# Tuning a nanobody against a DUF695 domain protein

How do you grip a surface that mixes oily rings with exposed charges? The target here, a DUF695 domain-containing protein from Fluviicola, presents strands in which phenylalanines, tyrosines and valines sit beside acidic residues and an arginine, with more phenylalanines nearby. A binder has to cover the nonpolar patches without burying a charge that has no partner.

Target sequence: MNLFGFFQRKKKKATNENITHMDENHLVVIQFFYGIEDLNELHELEKQLDSNIKDSELGKYEGHDISMDFGDGYLYFNGKNADQIFQSIKPILEQHYFMDKSVATLRFGSFENPAAEERDFLIRFSKLQEN

Starting nanobody (VHH): EVQLVESGGGLVQPGGSLRLSCAASGFTSRIRNMAWFRQAPGKEREFVAESRRNFPDRYGASVVGRFTMSRDDSKNTVYLQMNSLRAEDTAVYYCAASVRVAPRDYFDYWGQGTLVTVSS

Co-folded model of the target and the binder:
Amino acid sequence: MNLFGFFQRKKKKATNENITHMDENHLVVIQFFYGIEDLNELHELEKQLDSNIKDSELGKYEGHDISMDFGDGYLYFNGKNADQIFQSIKPILEQHYFMDKSVATLRFGSFENPAAEERDFLIRFSKLQEN
Amino acid sequence: EVQLVESGGGLVQPGGSLRLSCAASGFTSRIRNMAWFRQAPGKEREFVAESRRNFPDRYGASVVGRFTMSRDDSKNTVYLQMNSLRAEDTAVYYCAASVRVAPRDYFDYWGQGTLVTVSS
Repeated sequence: MNLFGFFQRKKKKATNENITHMDENHLVVIQFFYGIEDLNELHELEKQLDSNIKDSELGKYEGHDISMDFGDGYLYFNGKNADQIFQSIKPILEQHYFMDKSVATLRFGSFENPAAEERDFLIRFSKLQEN
Repeated sequence: EVQLVESGGGLVQPGGSLRLSCAASGFTSRIRNMAWFRQAPGKEREFVAESRRNFPDRYGASVVGRFTMSRDDSKNTVYLQMNSLRAEDTAVYYCAASVRVAPRDYFDYWGQGTLVTVSS
């Protein structure tokens, strides 16, 4: 999937009077630290995320972007409701130690809508939260 | 009106240093990320450096270790300290800013550029 195409959709039908009705194309972007010498841990997380979002029919996992030195990266999701997507994936993210202190940005509207609200949420590894 | 204004470009000898500035004004939303790109004549635009909200700065492979980015949020300004300059660093340097979550290397706003020439 070409991530630039995901963010730069060209066929939009938005009107000012129906921004909330039109903006059922929400985004969830997870920004994370990694620092692991190979991508095995990331690929395992991705299998779980992709399976989860397909099974729930809440949206689509569009893939990752990771720095050349494997220091940090991004995960991309889209769907009709950013809150529902995040609620569904958050428990999965919390089970992977390298997702500690990652930040989820929920965008409640299409990328092209400049008025769409964004909210940031801190993600913690669940083992740390239990204590 | 939104503006990004670069300054600090000029002529410098190989091995020299320059400090670029990019001042942002007219933004109604909080700026998430600010970055520098450059374009030499006849070449595609190249990523140089990015200051990211809540994450470490990142650098292009050709400049890592020589260029340092800094950010003054109180002035909505970023700086690019360029050391150990080489002829291949000659380019127009552009400032860019994003106000929304976006893919790597996408920015909502761009400046007009400032020319850096590295020549004997």

All structures and outcomes below are computed, and none has been confirmed by experiment. Numbering runs sequentially along each chain and follows no antibody scheme. Mutations are always in the binder, and each step is compared with the current lead, initially the starting design.

## 1. Y106A

Y106, in CDR3, rests against target F111. Under the Y106A variant, interaction with the target is predicted to be disfavoured.

Alanine only grazes F111, and the hydrogen bond from binder R32 to target T105 disappears too. A methyl group probably cannot replace the broad surface of a ring. The lead is unchanged.

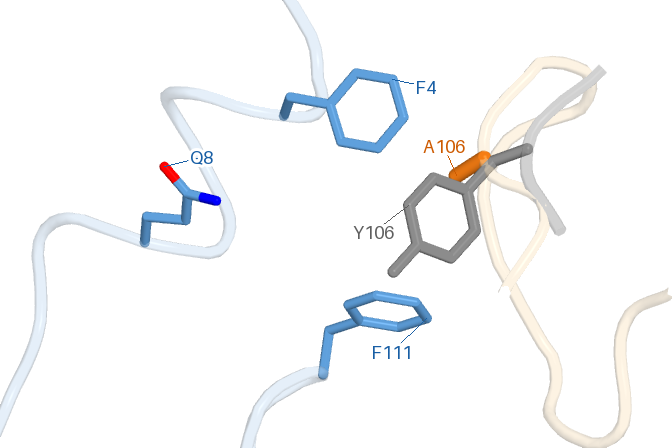
Y106A beside target F4, Q8 and F111, with the old side chain in gray, the new one in orange and target residues in blue. Dashes in these pictures mark polar contacts in a single prediction; the text goes by what most predictions agree on, which may be fewer bonds.

## 2. R52P

Here R52P is examined, replacing a CDR2 arginine that forms a salt bridge with target D72. Predicted binding is essentially unaffected.

Proline makes only a glancing contact with target Q31, and binder R100 stops packing on target R107. However, binder R58 picks up a salt bridge to D72, and binder R32 now packs on target E118. One arginine apparently covers for another, but the mutation is not kept.

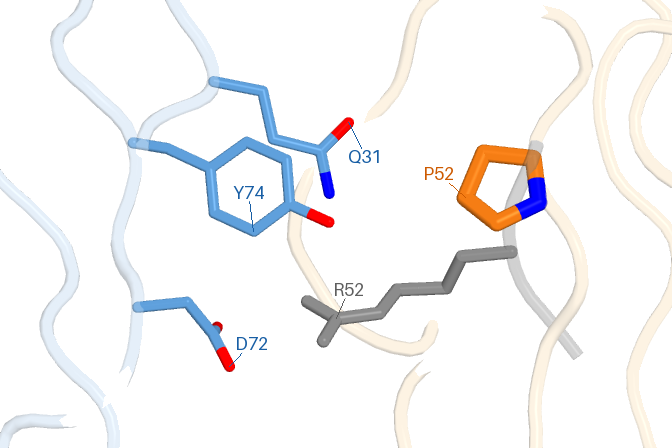
R52P with target Q31, D72 and Y74.

## 3. R32K and F55Y

R32, in CDR1, hydrogen-bonds to target T105 and forms salt bridges with target E118 and D120. F55, in CDR2, lies against target Q31, F32, F33 and V103. After R32K and F55Y, the computed affinity is lower.

Lysine retains both salt bridges but not the T105 bond, perhaps because its single amino group reaches fewer partners than a guanidinium. Tyrosine gains a hydrogen bond to the Q31 backbone and loses F32. Either change could be responsible, and both are dropped.

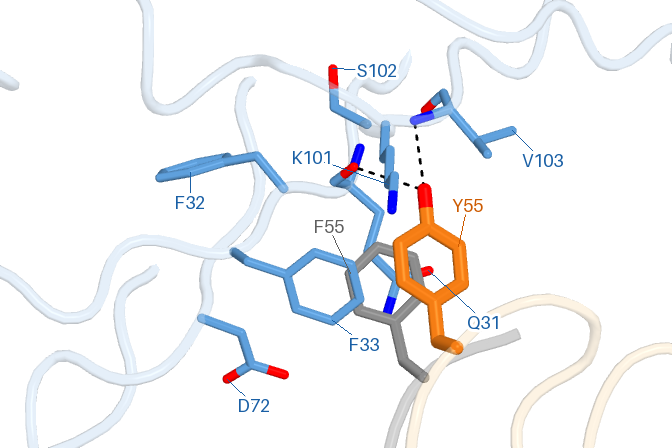
F55Y among target Q31, F32, F33, D72 and V103.

## 4. R32N and V101L

This step again changes R32, the partner of target T105, E118 and D120. It also changes V101 in CDR3, which nestles among target V29, T105, R107 and E118 and hydrogen-bonds to E118 through its backbone. Given R32N and V101L, the model would expect greatly diminished binding.

No reliable bound arrangement emerges, so there are no new contacts to read. Asparagine is short and neutral, while leucine extends farther than valine. Lost charge pairing and crowding are both plausible, and the lead stays as it is.

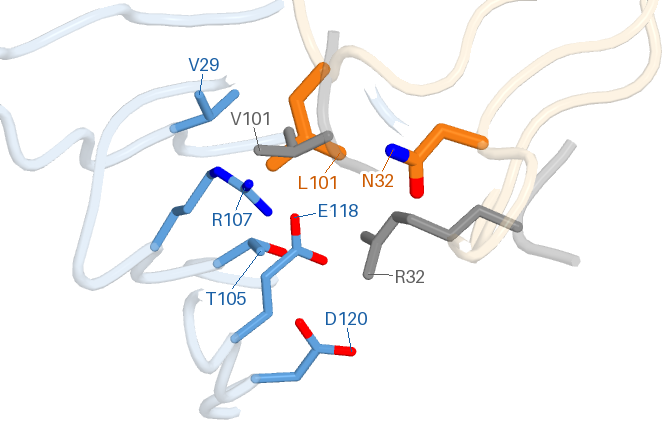
V101L and R32N with target V29, T105, R107, E118 and D120.

## 5. V101F and P103M

V101 occupies the niche between target V29, T105, R107 and E118, while P103, farther along CDR3, touches target F4 and F7. Together, V101F and P103M are expected to lower affinity sharply.

The complex cannot be modelled with confidence. Both replacements are hydrophobic, so greasiness alone seems insufficient. Phenylalanine may overfill the niche, or losing proline may loosen the loop. Neither mutation is retained.

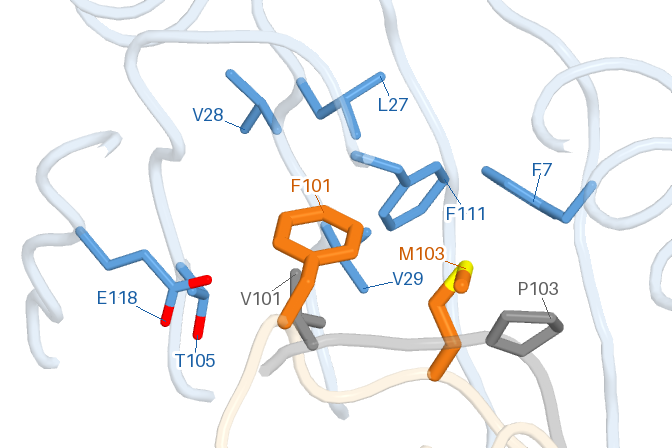
V101F and P103M with target F7, V29, T105, F111 and E118.

## 6. R32Y and R100V

R32 pairs with target E118 and D120 and bonds to target T105. R100, in CDR3, packs on target R107 and F111 and hydrogen-bonds to the F111 backbone, despite sharing a positive charge with R107. Introduced into the current lead, R32Y and R100V produce a large predicted loss in binding.

The binder's placement becomes uncertain. Valine removes the like-charge pairing, but any benefit is hidden in a variant that gives up two well-connected arginines. The pair is set aside without showing what R100V does alone.

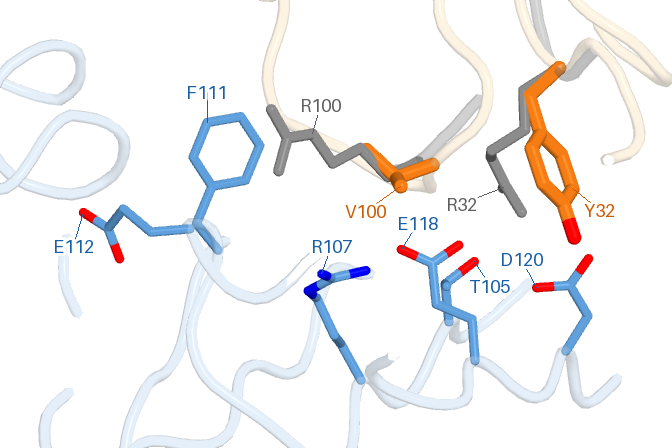
R32Y and R100V, laid onto the earlier design's pose, with target T105, R107, F111, E118 and D120.

## 7. Y106K

Lysine now replaces the tyrosine that leans on target F111. With Y106K, the modelled interaction is strongly disfavoured.

K106 still touches F111 and adds a salt bridge to target E112, while binder A61 reaches target M68. Meanwhile, binder P103 leaves target F4 and F7 for L27 and F111. An exposed salt bridge may be poor payment for losing the ring and rearranging the CDR3 contacts. Y106 stays.

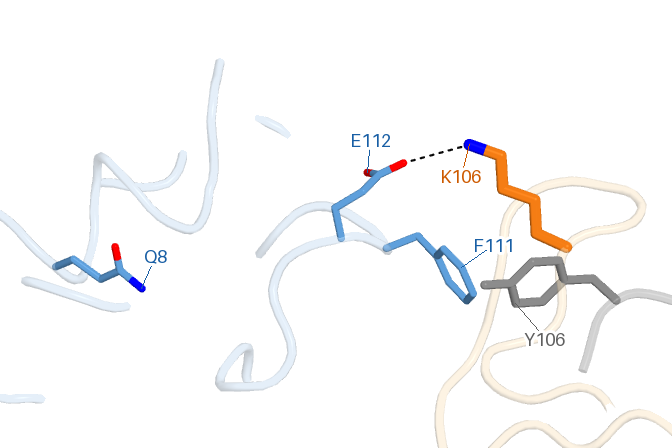
Y106K with target Q8, F111 and E112.

## 8. Y106L

Next comes Y106L, which puts an aliphatic side chain in place of the ring on target F111. Computed binding is greatly diminished by it.

Leucine contacts target F7 instead of F111, suggesting that a branched chain cannot stand in for a flat ring. The contacts do not explain why it fares worse than alanine. The lead keeps its tyrosine.

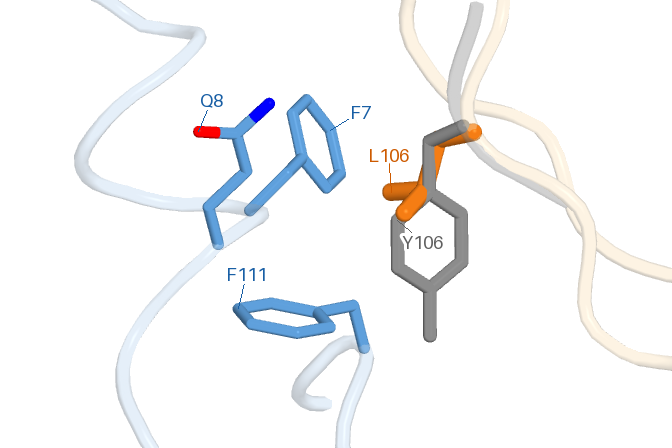
Y106L with target F7, Q8 and F111.

## 9. Y106R

Arginine takes the place of Y106 against target F111. After Y106R, the predicted affinity is lower.

R106 maintains that contact, but the binder shifts. Its R100 gains target P114, its P103 loses target F4 and F7, and its R32 loses the bond to target T105. The flat guanidinium may imitate a ring only partly, and the mutation is not adopted.

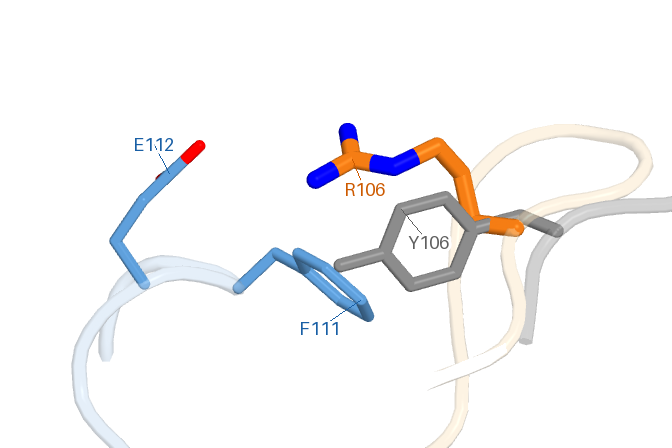
Y106R with target F111 and E112, the old binder laid onto the new pose.

## 10. F55A and P103R

F55 covers target Q31, F32, F33 and V103, and P103 sits against target F4 and F7. Given F55A and P103R, the model would expect weaker binding.

Alanine barely reaches Q31 and F33, and arginine packs on target Y76 instead of the two phenylalanines. The binder moves, and its A102 loses target F111. Thinning two nonpolar patches at once is a likely cause, though their shares cannot be separated. Both mutations are discarded.

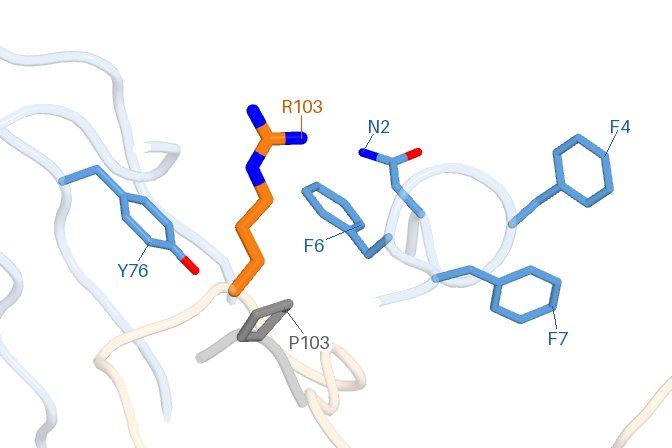
P103R with target F4, F6, F7 and Y76.

## 11. Y106W

This step exchanges the tyrosine on target F111 for a larger aromatic residue. Y106W is expected to leave affinity about intact.

Tryptophan packs on F111 just as tyrosine does. Set against alanine, lysine, leucine and arginine, this suggests that the position wants an aromatic ring, with little to gain from extra size. The lead retains Y106.

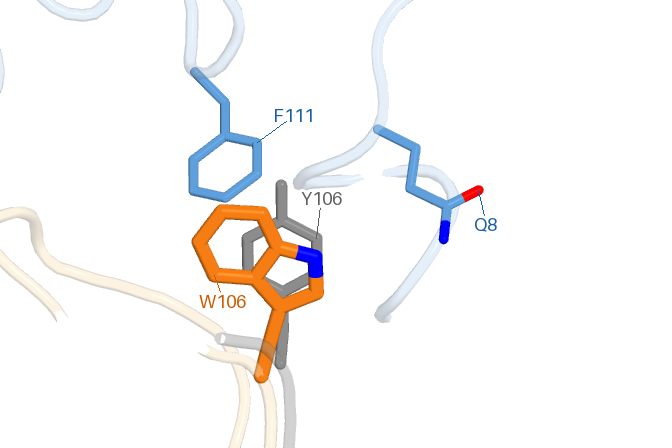
Y106W with target Q8 and F111.

## 12. A102P

A102, in CDR3, tucks against target F111. Introduced into the current lead, A102P produces a large loss in computed binding.

Proline only skims target Y76 and F111. Binder P103 gains F111 but loses target F4, binder V101 stops packing on target E118, and binder R32 loses its bond to target T105. Two consecutive prolines probably force the loop into a less suitable shape, so alanine remains.

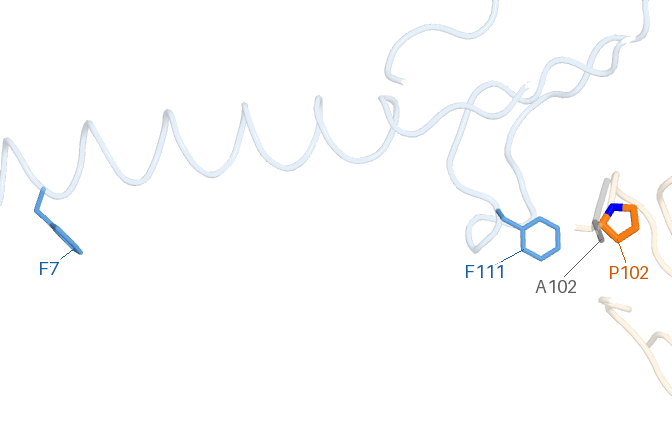
A102P with target F7 and F111.

## 13. R30G

R30 lies in CDR1 and has no persistent contact with the target. Under the R30G variant, interaction is predicted to be favoured.

Glycine makes no steady contact either, but binder R32 now packs on target T105, and binder F55 on target D72. The effect looks indirect. Added backbone freedom might help R32 settle, although the contacts do not establish that. R30G joins the current lead.

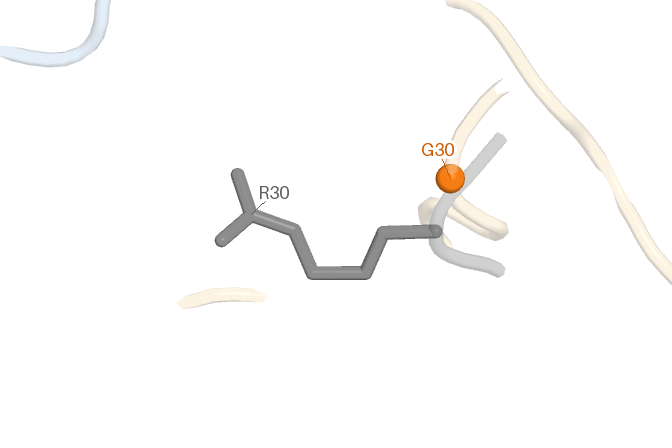
R30G, with no target residue close enough to be drawn.

## 14. F55V

Here F55V is examined, at a ring that now touches target Q31, F32, F33, D72 and V103. Modelled binding is enhanced by it.

Valine keeps only Q31 and V103, and the surrounding contacts reorganize. Binder R58 replaces R52 as a salt-bridge partner of target D72, and binder N54 stops packing on V103. Binder R104 loses its salt bridge to target D65 but gains a backbone hydrogen bond to target Y76. A compact side chain may let the loops seat better, even while touching less itself. F55V is carried forward.

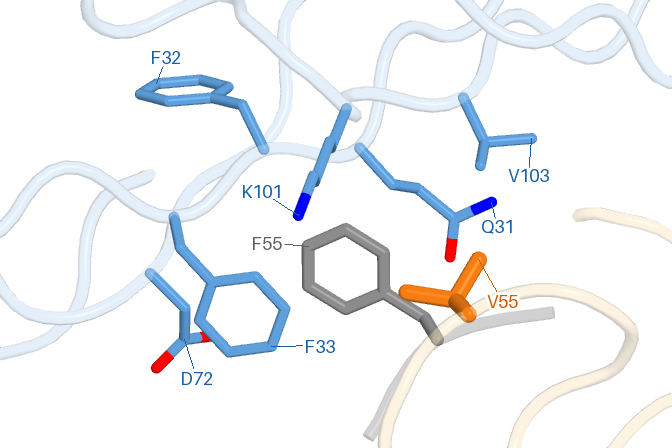
F55V with target Q31, F32, F33, D72 and V103.

## 15. N54R and Y106R

In the current lead, N54 of CDR2 hydrogen-bonds to target D120, and Y106 contacts target F4 and F111. After N54R and Y106R, the predicted affinity is much lower.

There is no dependable model of this complex. Y106R is already unfavourable alone in step 9, so it is a reasonable suspect. Arginine at 54 could also crowd binder R32 near D120, but that is not tested separately. Neither is kept.

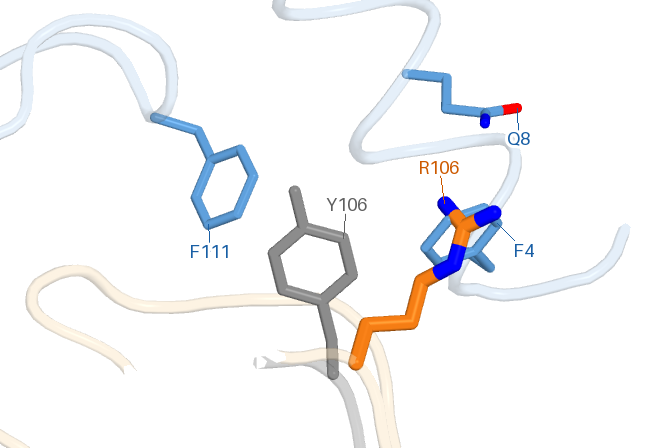
Y106R, laid onto the earlier design's pose, with target F4, Q8 and F111.

## 16. P56Y and R104I

P56, in CDR2, touches target F33. R104, in CDR3, now packs on target D65, S67 and Y74, pairs with target D72, and bonds to target Y76 through its backbone. Given P56Y and R104I, the model would expect improved binding.

Y56 packs on F33 and D72 and hydrogen-bonds to both D72 and the backbone of target F32. I104 gives up S67 and the salt bridge but keeps D65, Y74 and the backbone bond. Binder P103 also gains Y76.

Tyrosine plausibly suits this mixed surface by offering both a ring and a hydroxyl, while isoleucine supplies nonpolar packing against Y74. Neither can be credited alone, and both enter the current lead.

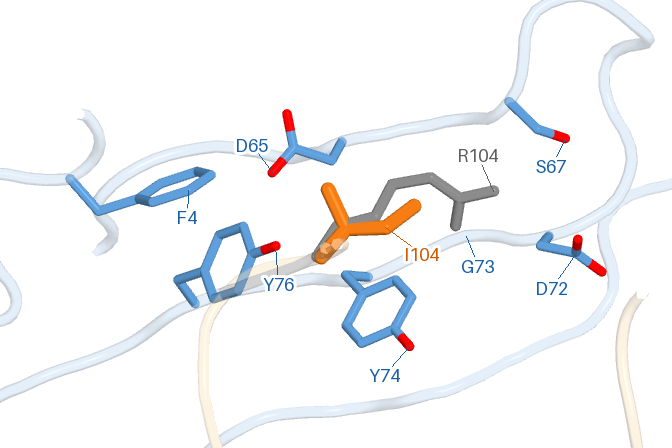
R104I with target D65, S67, D72, Y74 and Y76.

## 17. R32Y

R32 packs on and hydrogen-bonds to target T105, and still bridges target E118 and D120. On its own, R32Y is expected to lower affinity drastically.

The prediction no longer settles on a trustworthy complex. A neutral ring cannot form either salt bridge, which supports R32 as an anchor and suggests that this mutation could account for step 6. Arginine stays.

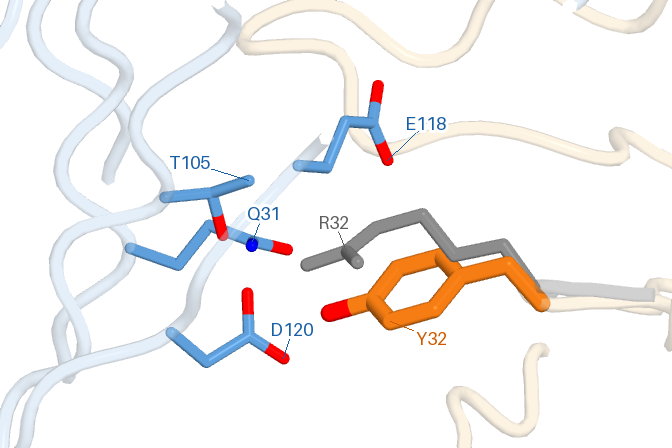
R32Y, laid onto the earlier design's pose, with target Q31, T105, E118 and D120.

## 18. P103I

P103 now sits among target F4, F7 and Y76. Introduced into the current lead, P103I produces a steep predicted loss in binding.

The bound position is too uncertain to assign contacts. Since isoleucine is also nonpolar, proline's compact ring or its restraint on the backbone probably matters. That fits the methionine and arginine variants, although both carry a second mutation. Proline is retained.

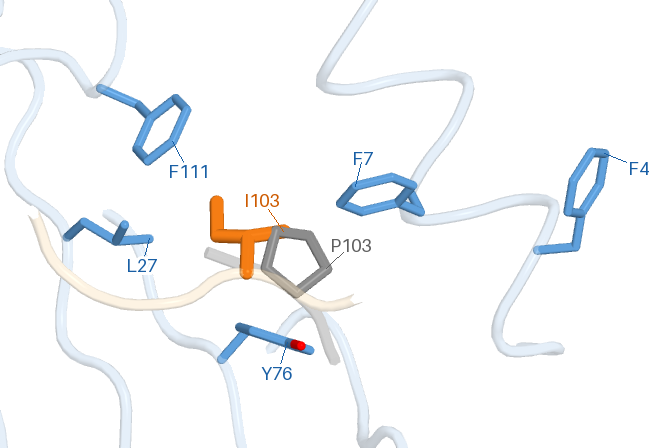
P103I with target F4, F7, L27, Y76 and F111.

## The resulting design

The best design is the lead from step 16, carrying R30G, F55V, P56Y and R104I. Its predicted binding is far better than that of the start, and its interface is modelled with confidence.

Final sequence: EVQLVESGGGLVQPGGSLRLSCAASGFTSGIRNMAWFRQAPGKEREFVAESRRNVYDRYGASVVGRFTMSRDDSKNTVYLQMNSLRAEDTAVYYCAASVRVAPIDYFDYWGQGTLVTVSS

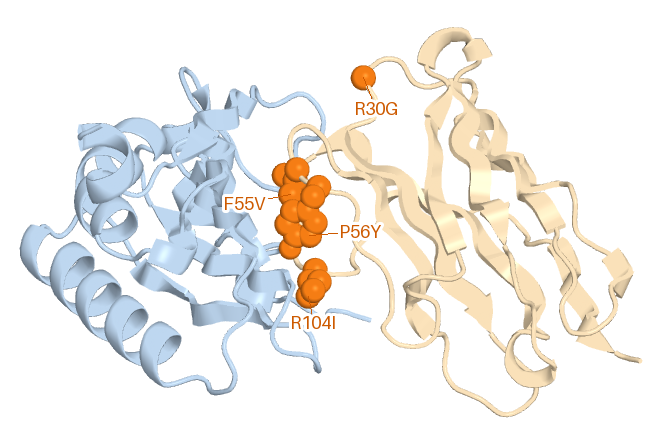
The whole final complex, with the target in pale blue, the binder in pale orange and side chains that differ from the start as orange spheres.

## What this target wants

The predictions favour arginine at binder position 32, where one side chain engages target T105, E118 and D120. Nearby in CDR1, they prefer glycine to arginine at position 30.

In CDR2, they favour compact valine at 55 against target Q31 and V103. Tyrosine at 56, tested only alongside I104, serves target F32, F33 and D72. Binder R58 supplies the salt bridge to D72, while N54 bonds to target D120 and R52 to target Q31 and Y74.

In CDR3, the favoured shape has small residues at 101 and 102, proline at 103 among target F4, F7 and Y76, and tyrosine or tryptophan at 106 against target F111. I104 packs on target Y74. Binder R100 and V101 also contribute hydrogen bonds, though neither is changed alone.

The predictions argue against neutralizing R32, putting proline at 102, replacing P103 or trading the ring at 106 for a charge, and both variants that enlarge V101 fare badly. Overall, they favour well-fitted loops over simply adding bulk or salt bridges.